# Editing a minibinder against a bacterial glycosyltransferase

The target was a bacterial glycosyltransferase, or possibly one domain of it: MAQKKPRVVIAVPLATPWIYWRTVAAILELKKPDQVDLMVFQGALVDRARNHLIKQMLCHPMKATHILFLDYDILPPPDTLTKLLTAQKPLITGLYRKRLPPYEFMAFTKKSSGKYEPLSLKPGQTSPLPIDVAGAGCLLIERNVLEKIPSPWFTSEWRGEGHLSEDFSFCEKAREAGFPLFVDPTVRPVHLETVGIGTEPGGGVQFEPMD

The starting design was a 69-residue minibinder: MMNIYILLPKKFVERVLRELKKEDPELYELVEPLITDYDDDHKLFRASEEKFLEIFKLELKVAYKVAKQ

Predicted starting complex, target first:
Amino acid sequence: MAQKKPRVVIAVPLATPWIYWRTVAAILELKKPDQVDLMVFQGALVDRARNHLIKQMLCHPMKATHILFLDYDILPPPDTLTKLLTAQKPLITGLYRKRLPPYEFMAFTKKSSGKYEPLSLKPGQTSPLPIDVAGAGCLLIERNVLEKIPSPWFTSEWRGEGHLSEDFSFCEKAREAGFPLFVDPTVRPVHLETVGIGTEPGGGVQFEPMD
Amino acid sequence: MMNIYILLPKKFVERVLRELKKEDPELYELVEPLITDYDDDHKLFRASEEKFLEIFKLELKVAYKVAKQ
């Protein structure tokens, strides 16, 4: 093996003044290799927070081999880190969904038109799949990817008709540098959302997003 | 054994420590030594996982006691 044991930084960018306690508990209960540290950065815009966490990881005395980005509202299954590490891919994500209807996958493939569409997952798929872009809410990145891409790694950009998210911008930079991105469909984090429970005029249940 | 590093805005930490000293001096004495300067804008909270859980359990005990009243 090129390296004997993984050394991982779990990195949580925190642009809000709060984190779900369930996410904290899930991080503490993850099955972990011997050398894992947790880094949290609160403040600034999310792209700046992710870039700061990468700089922290790269300079950390542990000489981390991987960074695992986890968002403040993600519940990783206990075997998330084990499965993502075992795949031995330069970039690999768990499969999770947006918090708002219609709750599409945050993993995307590029259509022949050049536009990104949510992954179409075949029943029974258990092996990691190549994809084109994904959200960074449960994303494992090998150190060498970060060393080959100049900072800033995550940037929010305007392109043509719209805004390109910092997550997608990073994925495109990685692909341009020759690093493929994968999703592990057996790692299925829960994406937490708070909703209001109300009553419609006709007496039925109303679900109101809280933001 | 995991170590936990939390980087926080300096002014936020200063406000939290002032309030903690007034509201829960025992917890203040546990937390304050774990916080150091990091740079001009940030302070660093650093703890082993074991120490972090000790602090977390104290917060739960206080919340439970208040809720019973």

The site centered on a target strand running from Val36 to Gln42, with a nearby helix presenting Trp21, Val24 and Leu28. The binder's first strand paired with the target strand through backbone hydrogen bonds, while its third helix lay against the target helix. All structures and binding effects described here were predicted computationally, and none was measured. Each variant was built from, and compared with, the best design so far, called the template.

## The paired strands and the N-terminal loop

Y5L and L8K, made together in the binder's first strand, gave a poorer predicted binder. Leu5 kept the backbone pairing and the contacts with target Asp37 and Met39, but no longer reached target His60 as the tyrosine had. Where Leu8 had rested against target Gln42, Lys8 hydrogen-bonded to it and to the backbone of target Pro17. These polar contacts may not have repaid the lost ring packing and the cost of confining a lysine, but the two edits could not be separated.

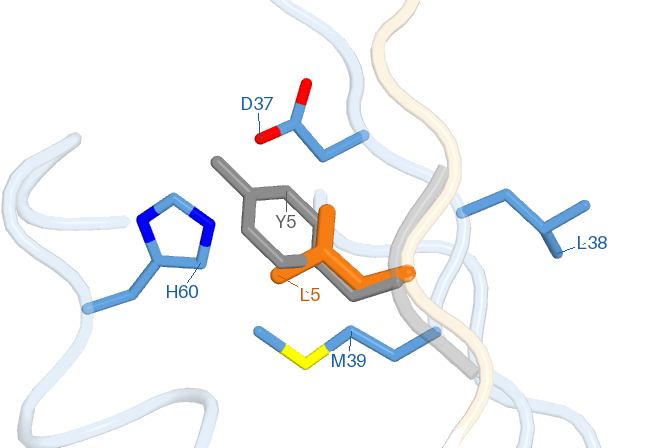
Y5L near target Asp37, Leu38, Met39 and His60, with the old side chain gray, the new one orange and target residues blue. These views use one predicted model apiece and draw its polar contacts as dashes; only those that persist from model to model count as bonds in the text.

M2F, in the binder's N-terminal loop, was strongly disfavored by the calculation. Met2 had nestled among target Lys32, Val36, Asp37 and Leu38. Phe2 kept those neighbors and added target Leu28, so the contacts alone did not explain the loss. Perhaps a rigid ring fitted awkwardly where a flexible chain could adapt.

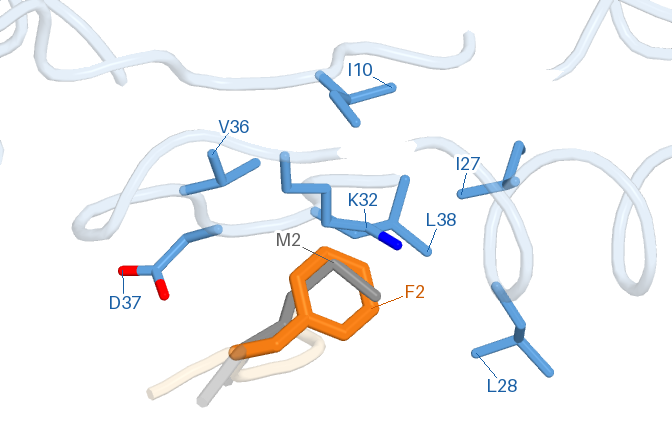
M2F among target Leu28, Lys32, Val36, Asp37 and Leu38.

## The second strand and third helix

The variant combining Y38M in the binder's second strand with F52Y in its third helix badly underperformed in silico. In the template, Tyr38 had grazed target His52 and Gln56, and Phe52 had leaned on target Val24. The variant could not be placed reliably on the target, leaving no new contacts to interpret. Burying a hydroxyl against a nonpolar surface is often costly, but either edit could have been responsible.

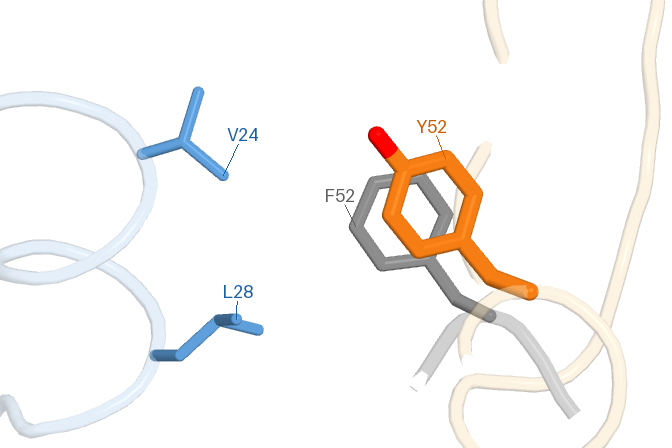
F52Y beside target Val24 and Leu28.

Y38F alone left predicted binding about the same and was not kept. The tyrosine's marginal contacts with target His52 and Gln56 faded, and Phe38 found no consistent partner. In this template, the hydroxyl apparently contributed little.

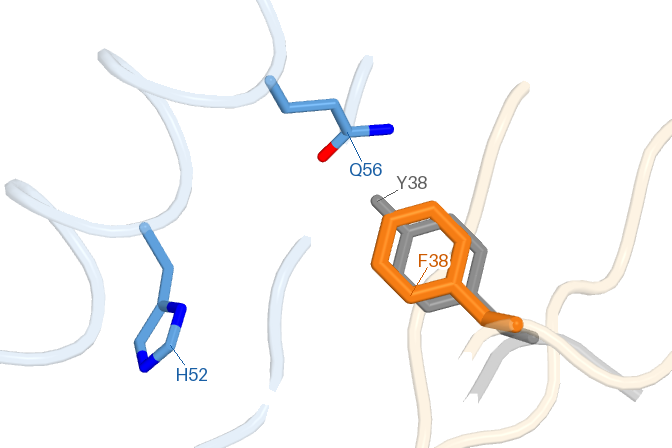
Y38F near target His52 and Gln56.

## Along the first strand

N3D and P9V, at opposite ends of the binder's first strand, were predicted to destabilize the complex severely. Asn3 had made backbone hydrogen bonds with target Asp37 and Leu38, and Pro9 had sat against target Gln42. No trustworthy binding geometry emerged for the variant. Repulsion between binder Asp3 and target Asp37 was one plausible cause, and loss of the proline's backbone restraint another.

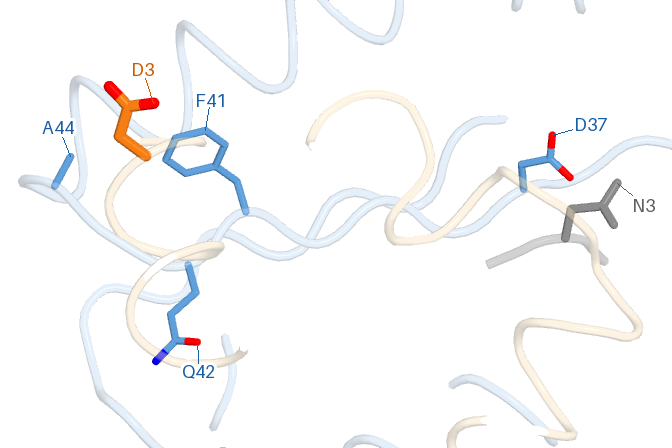
N3D, with the variant superimposed on the template's pose, and target Asp37, Phe41, Gln42 and Ala44.

L7T, in the same strand, was favored by the calculation and became the template. Both residues paired with the backbone of target Val40 and Gln42 and lay against target Phe41, but threonine exchanged leucine's contact with target His52 for a hydrogen bond to target Gln56. Elsewhere, binder Pro9 met target Gly43 and binder Tyr38 settled against Gln56, while binder Phe52 lost touch with target Val24. Threonine probably suited this spot because its branched side chain favors strands and offers a hydroxyl to the neighboring amide.

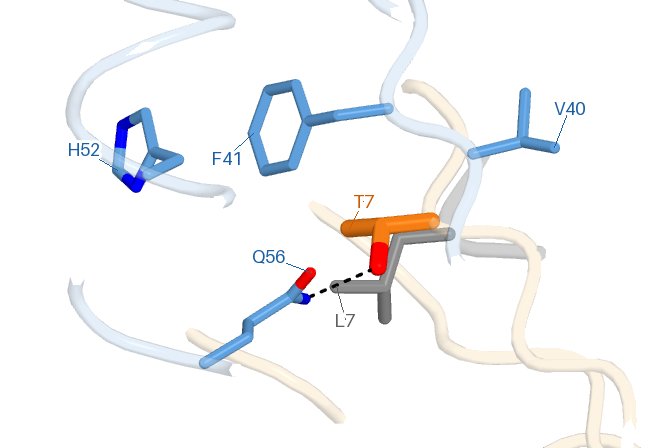
L7T with target Val40, Phe41, His52 and Gln56.

## The facing helices

E49V with F56W, both in the binder's third helix, underperformed the new template in silico. Glu49 had lain against target Leu28, which the shorter valine scarcely reached. Trp56 contacted target Trp21 just as Phe56 had, and binder Met2 lost its contact with target Leu38. A glutamate can pack through its methylene groups, so reach may have mattered more than hydrophobicity, although the bulkier tryptophan could also have been at fault.

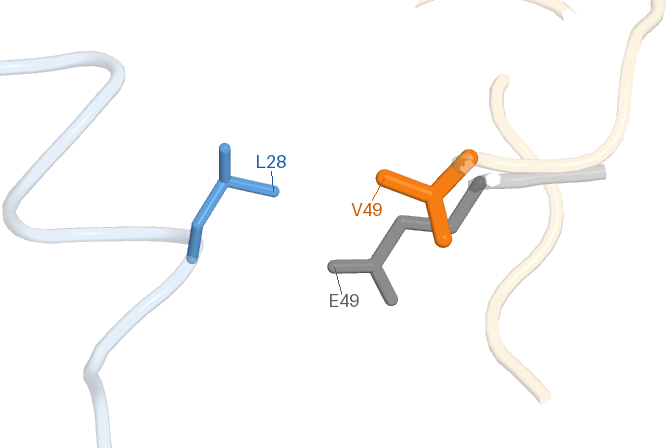
E49V beside target Leu28.

## Around target Gln42

L8A, in the first strand, produced a better predicted binder and joined L7T in the template. Alanine only brushed target Gln42, against which leucine had packed, but Phe12 in the binder's first helix now met target Pro17. Removing bulk may have let that helix settle closer to the target loop.

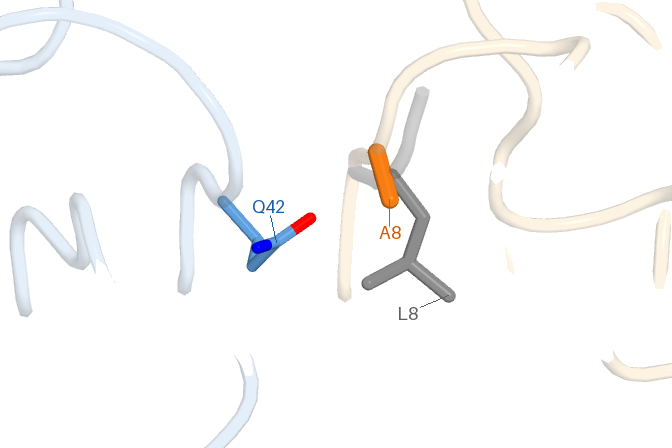
L8A next to target Gln42.

The calculation was indifferent to I6W in the first strand combined with H42Y in the third, and neither was carried forward. Trp6 retained isoleucine's contact with target Val40, reached target Leu14 and hydrogen-bonded to target Gln42. Binder Tyr42 stayed against target Phe41, like the histidine, and added a hydrogen bond to the backbone of target Gly43. Why these extra contacts brought no gain was unclear.

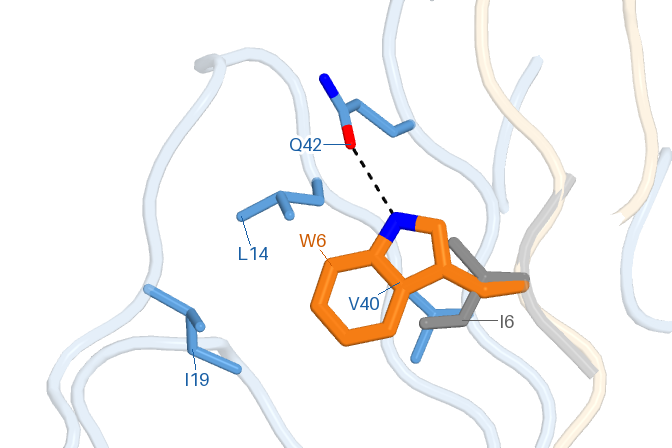
I6W among target Leu14, Ile19, Val40 and Gln42.

## Target Asp37 and the target helix

Together, N3Q in the first strand and L53R in the third helix were predicted to stabilize the complex, and both entered the template. Gln3 reproduced asparagine's backbone hydrogen bonds with target Asp37 and Leu38. Leu53 had hardly reached target Leu28, whereas Arg53 lay against it and formed a salt bridge with target Glu29. Arginine's aliphatic stem and charged tip seemed well matched to a hydrophobic patch with an acidic rim, though no variant separated its contribution from that of Gln3.

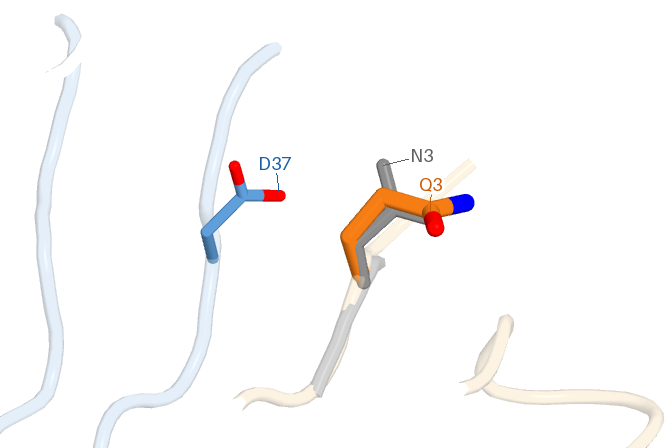
N3Q beside target Asp37.

## The first helix and the N-terminal segment

K21R, in the binder's first helix, made no appreciable difference in silico and was not retained. Neither lysine nor arginine engaged the target consistently, and the positive charge was conserved.

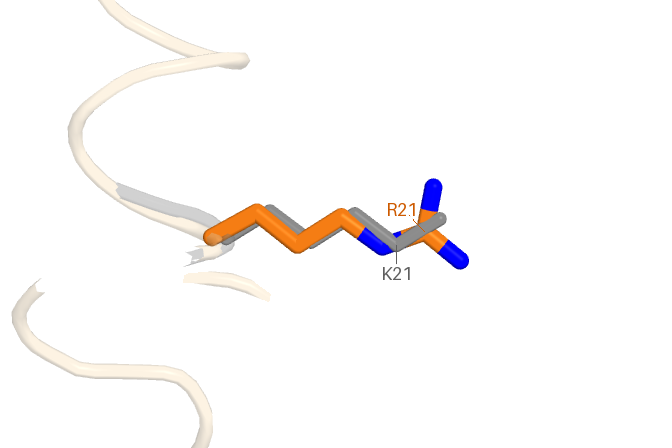
K21R, with no target residue near enough to be drawn.

I4V, in the first strand, gave a comparable predicted binder, so the template stood. Valine, one carbon smaller, still rested on target Leu38. Binder Phe56 gained contacts with target Ala25 and Leu28 while binder Glu49 lost its contact with Leu28, suggesting that packing had merely been redistributed.

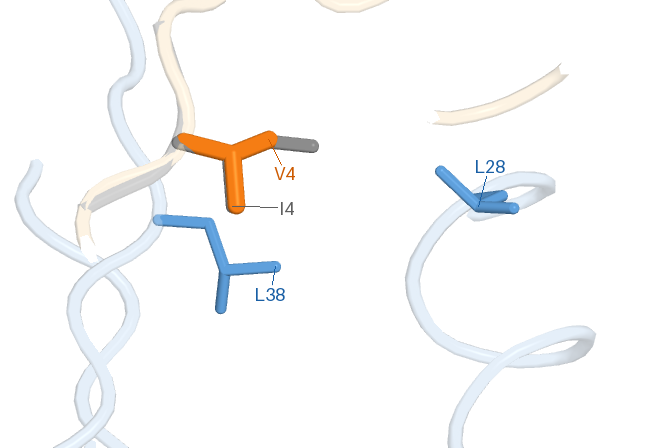
I4V with target Leu28 and Leu38.

Pairing M2E in the N-terminal loop with L60P in the third helix yielded a far poorer predicted binder. Glu2 gave up methionine's packing against target Lys32, Val36 and Asp37 for a contact with target Gln35 and a backbone hydrogen bond with Val36. It also brought its negative charge close to that of Asp37. Binder position 60 had no lasting target contact before or after, but proline tends to disrupt helices. Charge repulsion, a disturbed fold or both could have accounted for the result.

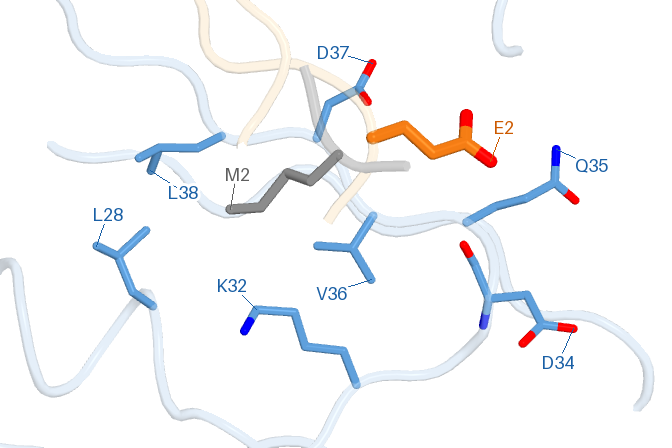
M2E near target Lys32, Gln35, Val36 and Asp37.

Combining I4V with K21R was neutral in the calculation, and the template was unchanged. Val4 again lay on target Leu38, Arg21 found no steady partner, and binder Phe56 again replaced binder Glu49 against target Leu28. The edits showed no sign of cooperating.

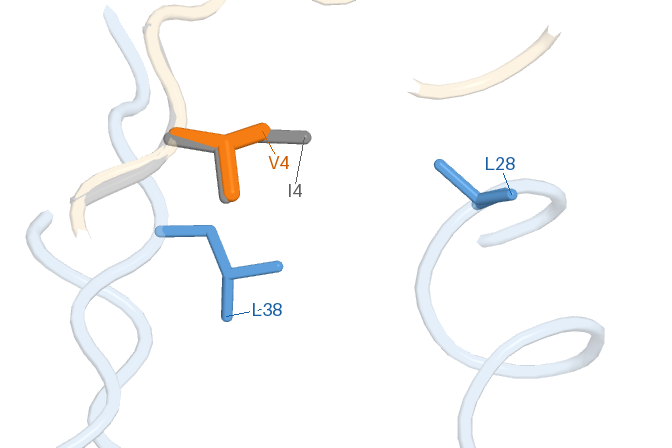
I4V in the double variant, with target Leu28 and Leu38.

## The rim of the interface

H42F, in the binder's third strand, was neither favored nor disfavored by the calculation and was set aside. Phenylalanine met target Phe41 as histidine and tyrosine had, which suggested that a flat ring sufficed here, whatever its polarity.

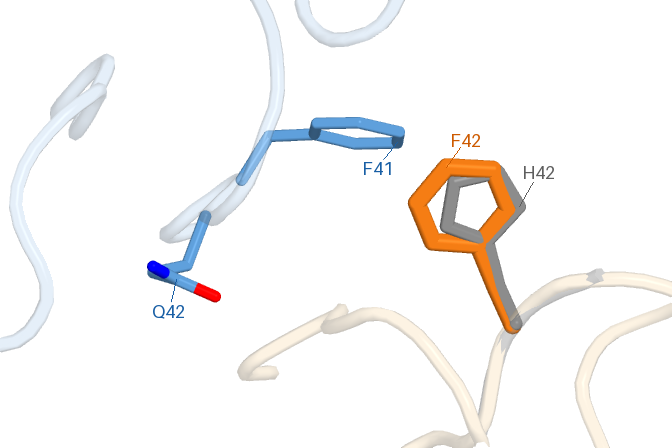
H42F beside target Phe41 and Gln42.

F12Y, in the first helix, performed about as well as the template in silico and was not adopted. Phe12 had packed against target Pro17 and Gln42, while Tyr12 only skimmed them. That tolerance cautioned against attributing the benefit of L8A wholly to the Phe12 contact.

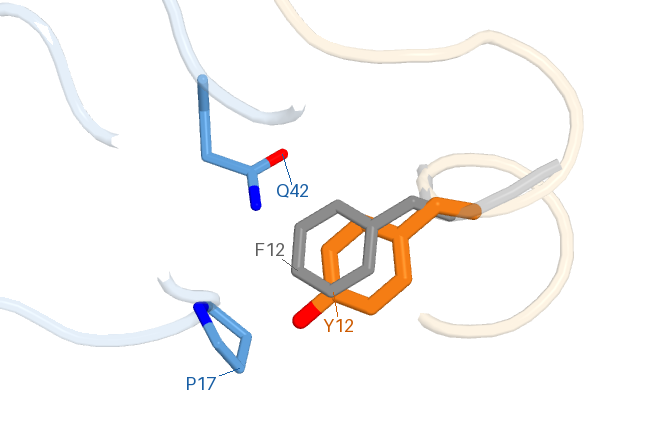
F12Y near target Pro17 and Gln42.

M1H at the N-terminus, together with E49V in the third helix, was disfavored by the calculation. His1, like Met1, made only glancing contact with target Asp37, whereas Val49 largely lost glutamate's packing against target Leu28. Both variants containing E49V thus underperformed with the same weakened contact, casting suspicion on that edit, although it was never tested alone.

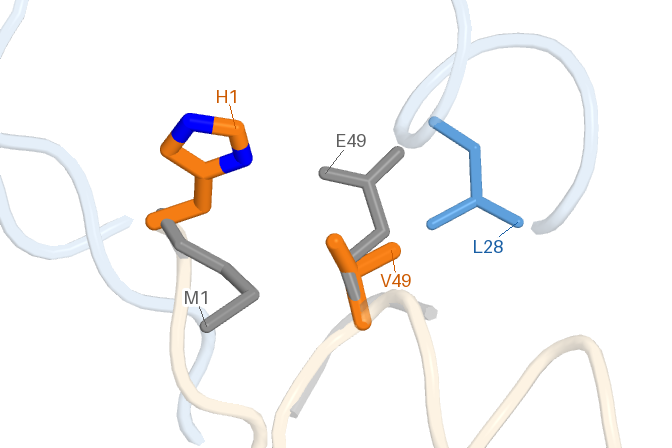
E49V and M1H, with target Leu28.

## The whole interface

The best design carried N3Q, L7T, L8A and L53R. It was a far better predicted binder than the starting design, and its interface was modeled with confidence.

Its sequence was: MMQIYITAPKKFVERVLRELKKEDPELYELVEPLITDYDDDHKLFRASEEKFREIFKLELKVAYKVAKQ

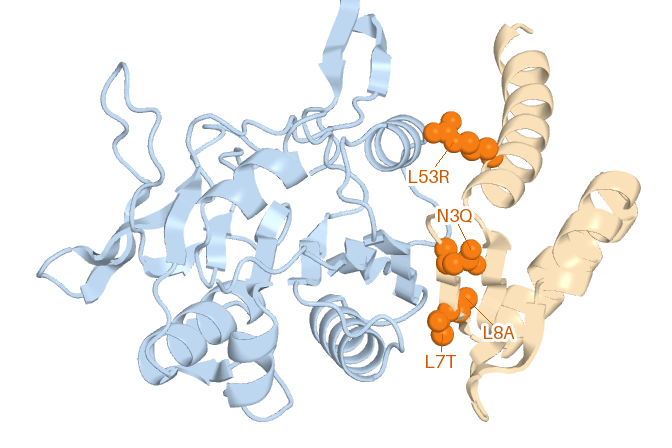
The final complex, with the target pale blue, the binder pale orange and side chains that differ from the start as orange spheres.

## What the target asked of a binder

The predictions favored a binder strand paired, through the backbone of positions 3, 5 and 7, with target Leu38, Val40 and Gln42. Hydrophobic side chains at binder positions 4 and 6 covered Leu38 and Val40, and Tyr5 reached target Met39 and His60. The clearest preferences, each shown by a single edit, were for threonine at position 7, within hydrogen-bonding reach of target Gln56, a small residue at position 8, and flexible methionine over phenylalanine at position 2.

Around that strand, the favored design placed binder Tyr38 against target Gln56 and a ring at binder position 42 against target Phe41. On the target helix, it covered Val24 and Leu28 with binder Phe52 and flanked Leu28 with long side chains at positions 49 and 53, the latter positively charged to meet target Glu29.

The predictions argued against acidic residues near target Asp37, a short side chain at binder position 49 and proline in the third helix, as well as replacing binder Tyr5, Pro9 or Phe52, though all of those warnings came from paired edits. Enlarging side chains to aromatic rings, even when it added contacts, did not improve predicted binding.